Target, bacterial thioredoxin: MGSSHVIEVNDLNFAQEVLQTDTPVLVDFSASWCAPCKRLAPIVDEIAAETAGEVKVVKLDVDASPEAAQRFGIRGLPTVVAFQKGEPVGRHVGLTNKKTLLALLGR

Starting nanobody: QVQLQESGGGLVEAGGSLRLSCLGSGLASSLKYMGWFRQAPGKEREFVASINRRTGIANYADSVKGRFTISRDNAKNTVYLQMSSLKPEDTAVYYCAGSLPSGGIVWGQGTQVTVSS

The site lay mostly on two thioredoxin loops, around Leu12 and Ala64, and their adjoining helices. The binder's Phe37, Phe47, Ser50, Ser99 and Ile105 gathered around target Leu12, while polar contacts reached target Glu8, Asn10, Asn13, Gln16, Asp61 and Glu67. Numbering runs sequentially along each chain and follows no antibody scheme. All structures and binding effects here were predicted by computer, not measured at the bench.

Each mutant was made from, and compared with, the best design so far, called the incumbent.

## Ala97Ile and Ser99Arg

The predicted outcome for Ala97Ile with Ser99Arg, both in CDR3, was a large loss against the incumbent. Ala97 had grazed target Leu12, while Ser99 had rested against it and hydrogen-bonded to the backbone of target Ala64. The mutant could not be placed reliably, so crowding by the larger side chains was only a possibility.

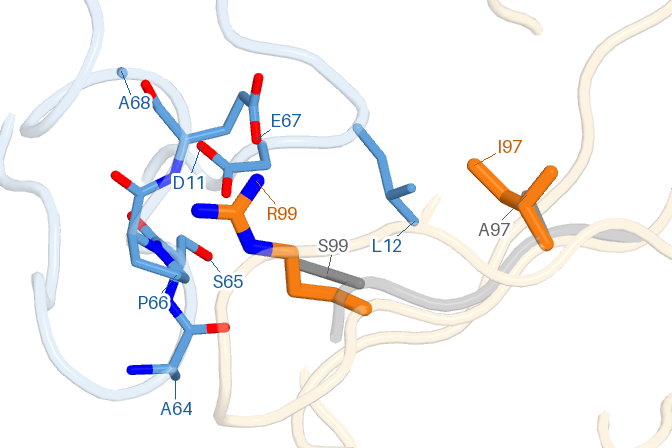
Ser99Arg and Ala97Ile are overlaid on the incumbent's pose, with old side chains gray, new ones orange and target residues, including Leu12 and Ala64, blue. The close-ups each come from a single predicted structure, whose polar contacts are dashed; the discussion ignores those that don't recur across predictions.

## Gly98Leu and Leu100Phe

The Gly98Leu and Leu100Phe mutant was modelled as a much weaker binder than the incumbent. Both CDR3 positions stayed peripheral, 98 near target Leu12 and 100 near target Ala64 and Pro66. Binder Asn59 gained a hydrogen bond to the backbone of target Glu8, but binder Ser99 lost its bond to Ala64, perhaps because the added bulk shifted the loop.

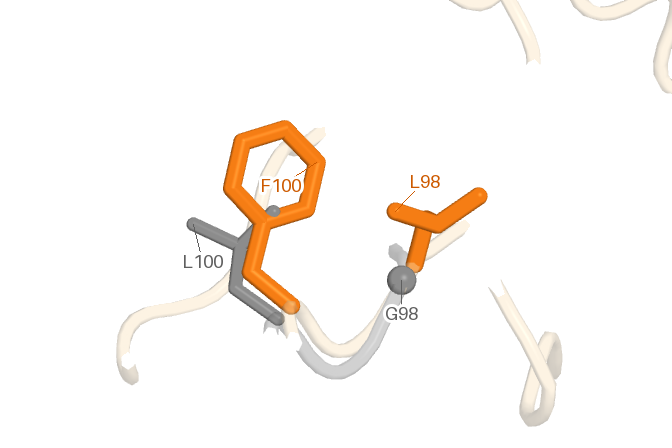
Leu100Phe and Gly98Leu appear with no target residue close enough to draw.

## Tyr33Phe and Ser99Gln

With Tyr33Phe in CDR1 and Ser99Gln in CDR3, the binder was predicted to engage the target far less strongly. Tyr33 had hydrogen-bonded to target Glu8 and lain against Glu8, Asn10 and Ala64. Phenylalanine lacks the hydroxyl, and glutamine may have been too long for Ser99's place, but no dependable complex emerged to test either idea.

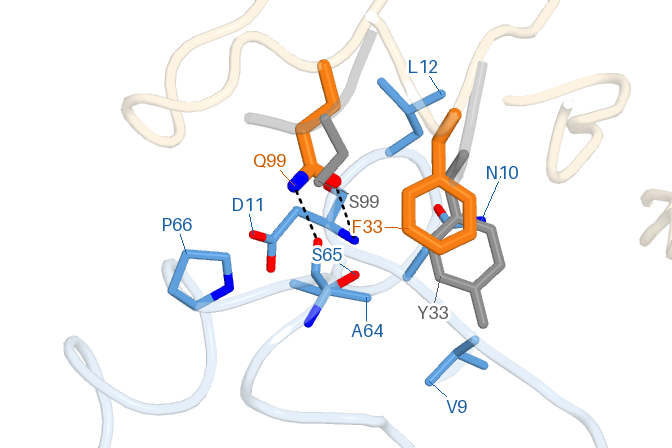
Tyr33Phe and Ser99Gln are shown near target Asn10, Leu12 and Ala64.

## Tyr33Arg and Ile57Thr

The computed result of Tyr33Arg with Ile57Thr was a large loss. Ile57, in CDR2, had only brushed target Glu8. Arginine at 33 could in principle pair with that glutamate, but it gave up tyrosine's broad ring. Its actual contacts remained unresolved.

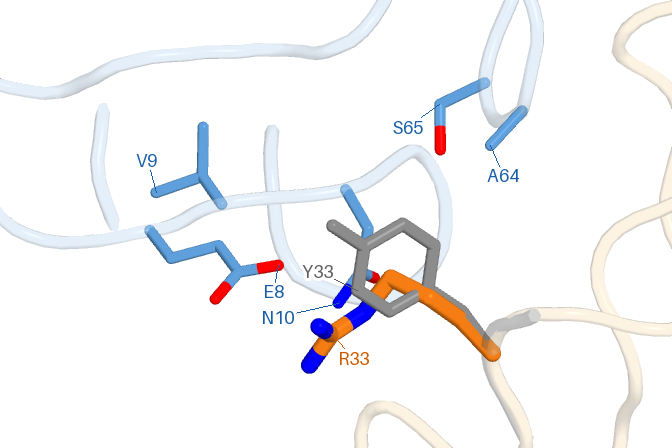
Tyr33Arg is overlaid on the incumbent's pose beside target Glu8, Asn10 and Ala64.

## Met34Phe and Pro101Ser

The Met34Phe and Pro101Ser mutant was about level with the incumbent in predicted binding. Before and after, CDR1 position 34 scarcely reached target Leu12, and CDR3 position 101 skimmed target Asp63, Ala64 and Pro66. Such marginal contacts plausibly left little to gain or lose.

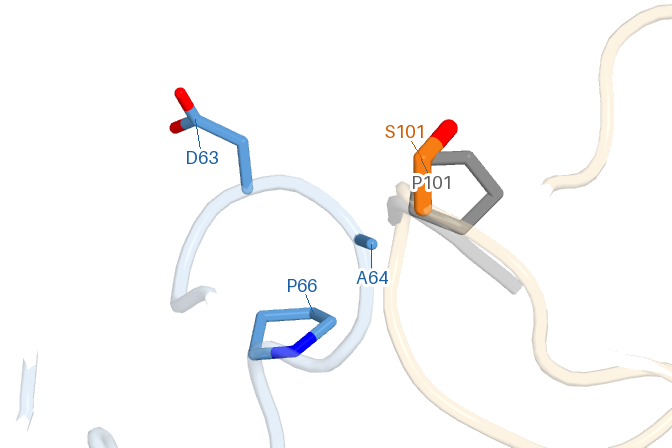
Pro101Ser is shown with target Asp63, Ala64 and Pro66.

## Ala97Leu and Leu100Phe

Carrying Ala97Leu and Leu100Phe, the binder engaged the target far less strongly in the prediction. Neither original CDR3 residue had made much contact, and the mutant had no trustworthy placement, so contacts did not explain the loss. Extra bulk may have disturbed the loop itself.

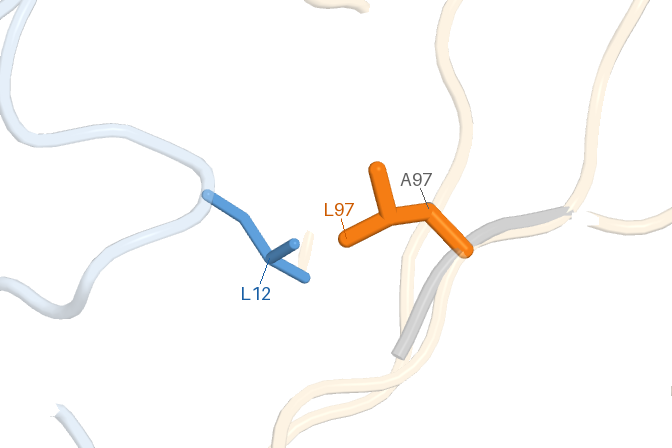
Ala97Leu is overlaid on the incumbent's pose near target Leu12.

## Lys32Arg and Ser50Ile

For Lys32Arg in CDR1 with Ser50Ile in CDR2, the predicted outcome was a heavy loss. Lys32 had formed a salt bridge with target Asp61 and leaned on Ala64, and Ser50 had hydrogen-bonded to target Asn10 beside Leu12. Arginine kept the charge in a different shape, while isoleucine removed a hydroxyl. With the bound arrangement uncertain, either could have mattered.

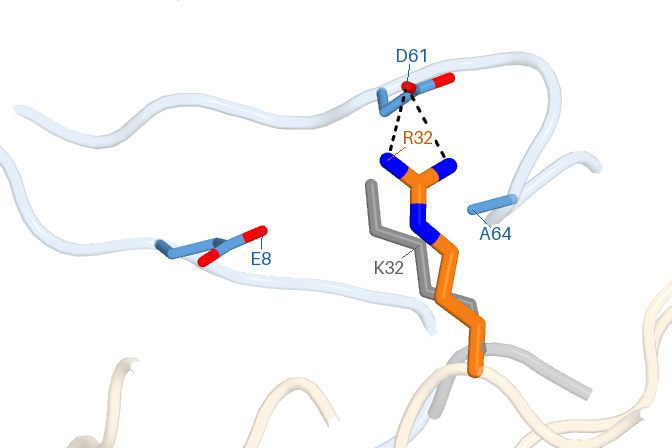
Lys32Arg is shown with target Glu8, Asp61 and Ala64.

## Asn52Leu and Gly103Ile

The Asn52Leu and Gly103Ile mutant was computed to be a far weaker binder. Asn52, in CDR2, had hydrogen-bonded to target Glu8, which a leucine side chain cannot do. Gly103 had sat at the fringe of target Pro66 and Glu67, where isoleucine may have restricted CDR3. No credible binding geometry was found.

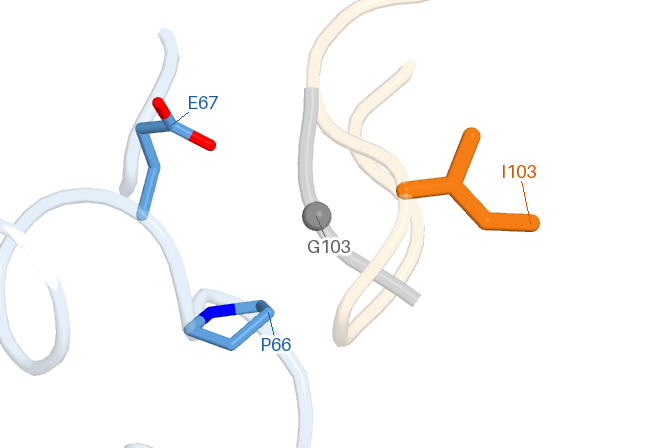
Gly103Ile is overlaid on the incumbent's pose beside target Pro66 and Glu67.

## Ile57Tyr and Ile105Trp

With Ile57Tyr and Ile105Trp, the binder was predicted to engage the target more strongly. Where Ile57 had hardly reached target Glu8, tyrosine lay against it and hydrogen-bonded to its backbone. In CDR3, Trp105 kept the contact with target Leu12, extended it to Asp11 and hydrogen-bonded to Glu67. Both aromatics combine a broad surface with a polar group, which probably suited this acidic rim, though their contributions were not separated. Both edits passed into the new incumbent.

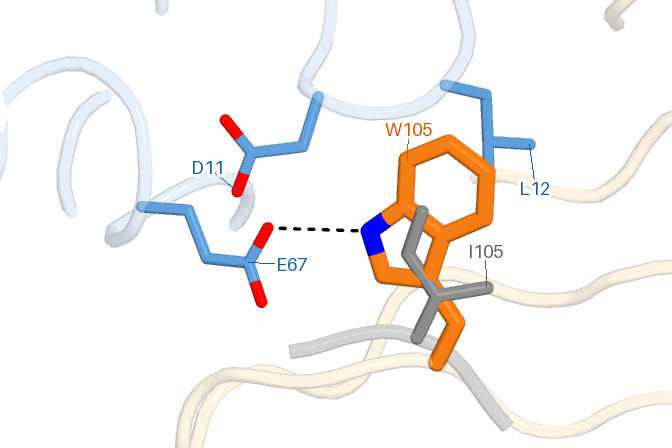
Ile105Trp is shown with target Asp11, Leu12 and Glu67.

## Ser99Arg and Trp105Ile

The modelled outcome for Ser99Arg with Trp105Ile was a large loss. Arg99 traded serine's contact with target Leu12 for salt bridges to Asp11 and Glu67, while Ile105 kept Leu12 but gave up tryptophan's contacts with those acids. Salt bridges guarantee nothing: stripping water from charged groups is costly, and here they may not have repaid that cost and the lost packing.

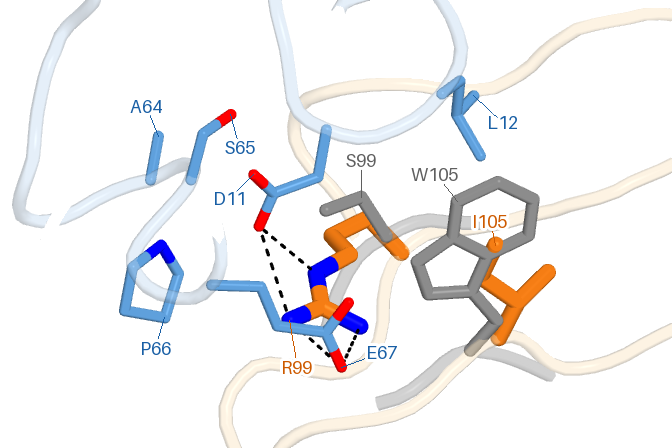
Ser99Arg and Trp105Ile are shown near target Asp11, Leu12 and Glu67.

## Tyr57Phe and Gly103Tyr

The Tyr57Phe and Gly103Tyr mutant was expected to bind much more weakly than the incumbent. Phenylalanine removed the hydroxyl that presumably bonded to the backbone of target Glu8, and CDR3 again lost its glycine at 103. The complex was too uncertain to show which change mattered.

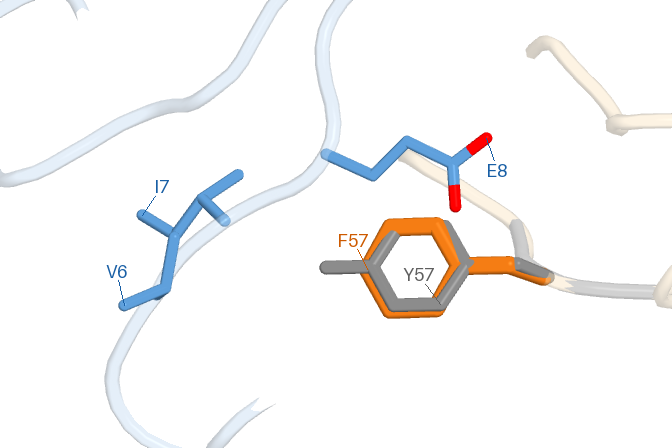
Tyr57Phe is overlaid on the incumbent's pose beside target Val6, Ile7 and Glu8.

## Ser50Arg and Ser99Ala

With Ser50Arg and Ser99Ala, predicted engagement was far weaker. In the incumbent, Ser50 had hydrogen-bonded to target Asn10 and Ser99 had touched target Leu12. Arginine may not have fitted the small space at 50, but the mutant found no convincing position, and the alanine could also have contributed.

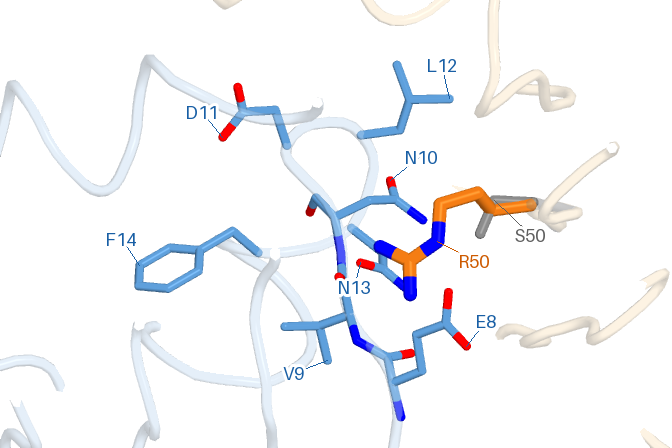
Ser50Arg is overlaid on the incumbent's pose near target Asn10, Leu12 and Asn13.

## Gly104Arg and Trp105Leu

The computed outcome for Gly104Arg with Trp105Leu was a wash. The backbone of Gly104 had hydrogen-bonded to target Glu67, whereas Arg104 made no lasting contact. Leu105 held on to target Leu12 alone. The bonds to Glu67 therefore seemed dispensable in this setting, and the incumbent stayed.

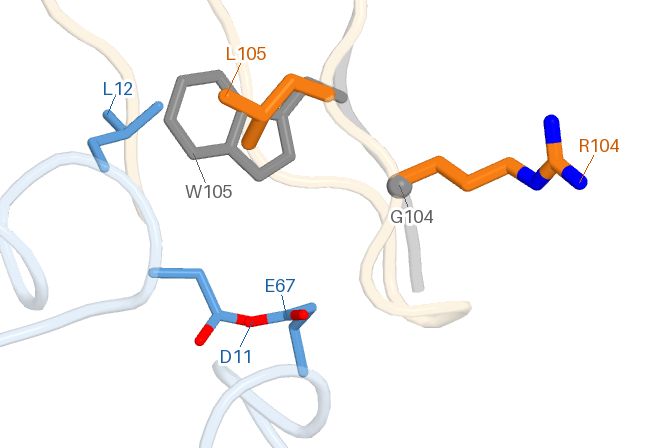
Trp105Leu and Gly104Arg are shown with target Asp11, Leu12 and Glu67.

## Tyr33Val and Ser102Asp

The Tyr33Val and Ser102Asp mutant was predicted to be a far weaker binder. Valine offered neither tyrosine's ring nor its hydrogen bond to target Glu8. Ser102, in CDR3, had just grazed target Pro66, and aspartate there brought negative charge toward an acidic surface. Without a reliable structure, both explanations remained inferences.

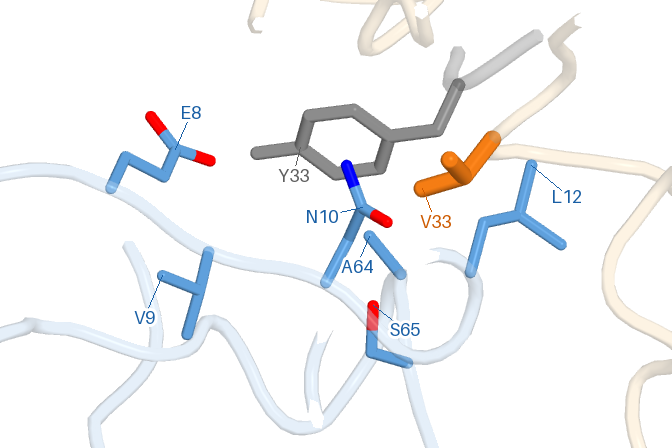
Tyr33Val is shown near target Glu8, Asn10 and Ala64.

## Pro101Ile and Trp105Leu

With Pro101Ile and Trp105Leu, the binder was modelled as engaging the target more strongly. Ile101 only skimmed target Asp63 and Pro66, dropping proline's faint contact with Ala64. Leu105 lay against target Asp11 and Leu12 without tryptophan's bond to Glu67, and binder Ser99 lost its packing against Leu12. These contacts did not explain the gain, though replacing proline may have let CDR3 settle differently. Both edits were carried forward.

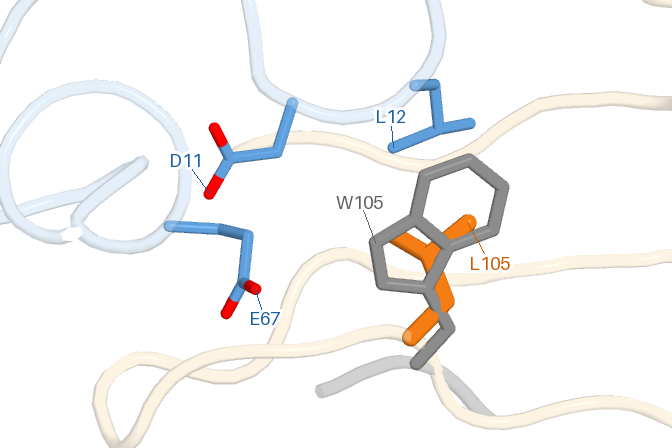
Trp105Leu is shown with target Asp11, Leu12 and Glu67.

## Ser30Arg and Tyr57Thr

The predicted outcome for Ser30Arg with Tyr57Thr was a loss. CDR1 position 30 made no stable contact in either form. Thr57 scarcely reached target Glu8, forfeiting tyrosine's packing and backbone hydrogen bond, and binder Asn59 lost its bond to target Asn13. This pointed toward position 57 without isolating it.

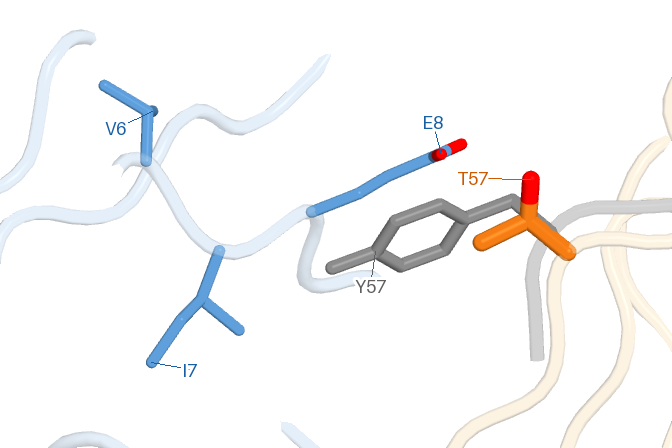
Tyr57Thr is shown with target Val6, Ile7 and Glu8.

## The resulting design

The best design overall carried Ile57Tyr, Pro101Ile and Ile105Leu. It was predicted to bind better than the starting nanobody, with a confidently modelled interface.

Final nanobody: QVQLQESGGGLVEAGGSLRLSCLGSGLASSLKYMGWFRQAPGKEREFVASINRRTGYANYADSVKGRFTISRDNAKNTVYLQMSSLKPEDTAVYYCAGSLISGGLVWGQGTQVTVSS

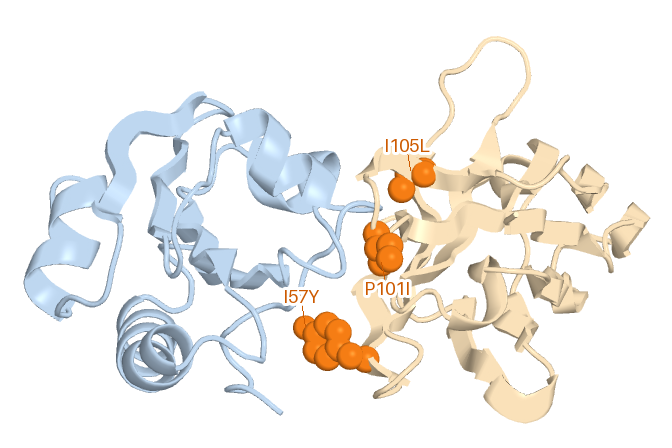
The whole final complex is shown with the target pale blue, the binder pale orange and the side chains that differ from the start as orange spheres.

The predictions favored a hydrophobic seat for target Leu12, built from binder Phe37, Phe47 and position 105, where leucine or tryptophan also reached target Asp11. Around it they favored well-placed polar groups: Tyr33, Asn52 and Tyr57 for target Glu8, a small Ser50 for target Asn10, Asn59 for target Asn13, Lys32 for target Asp61, and Ser99 beside the backbone of target Ala64.

Because edits came in pairs, the warnings are tentative for any one position. The predictions disfavored mutants that replaced the binder's Tyr33 or Tyr57, altered Lys32 or Asn52, enlarged Ser50, or added bulk at 97 through 100 or at Gly103. Positions 101 and 105 were more tolerant. Although the site was acidic, no mutant that added arginine improved predicted binding, so the predictions favored close fit and neutral hydrogen-bond donors over extra positive charge.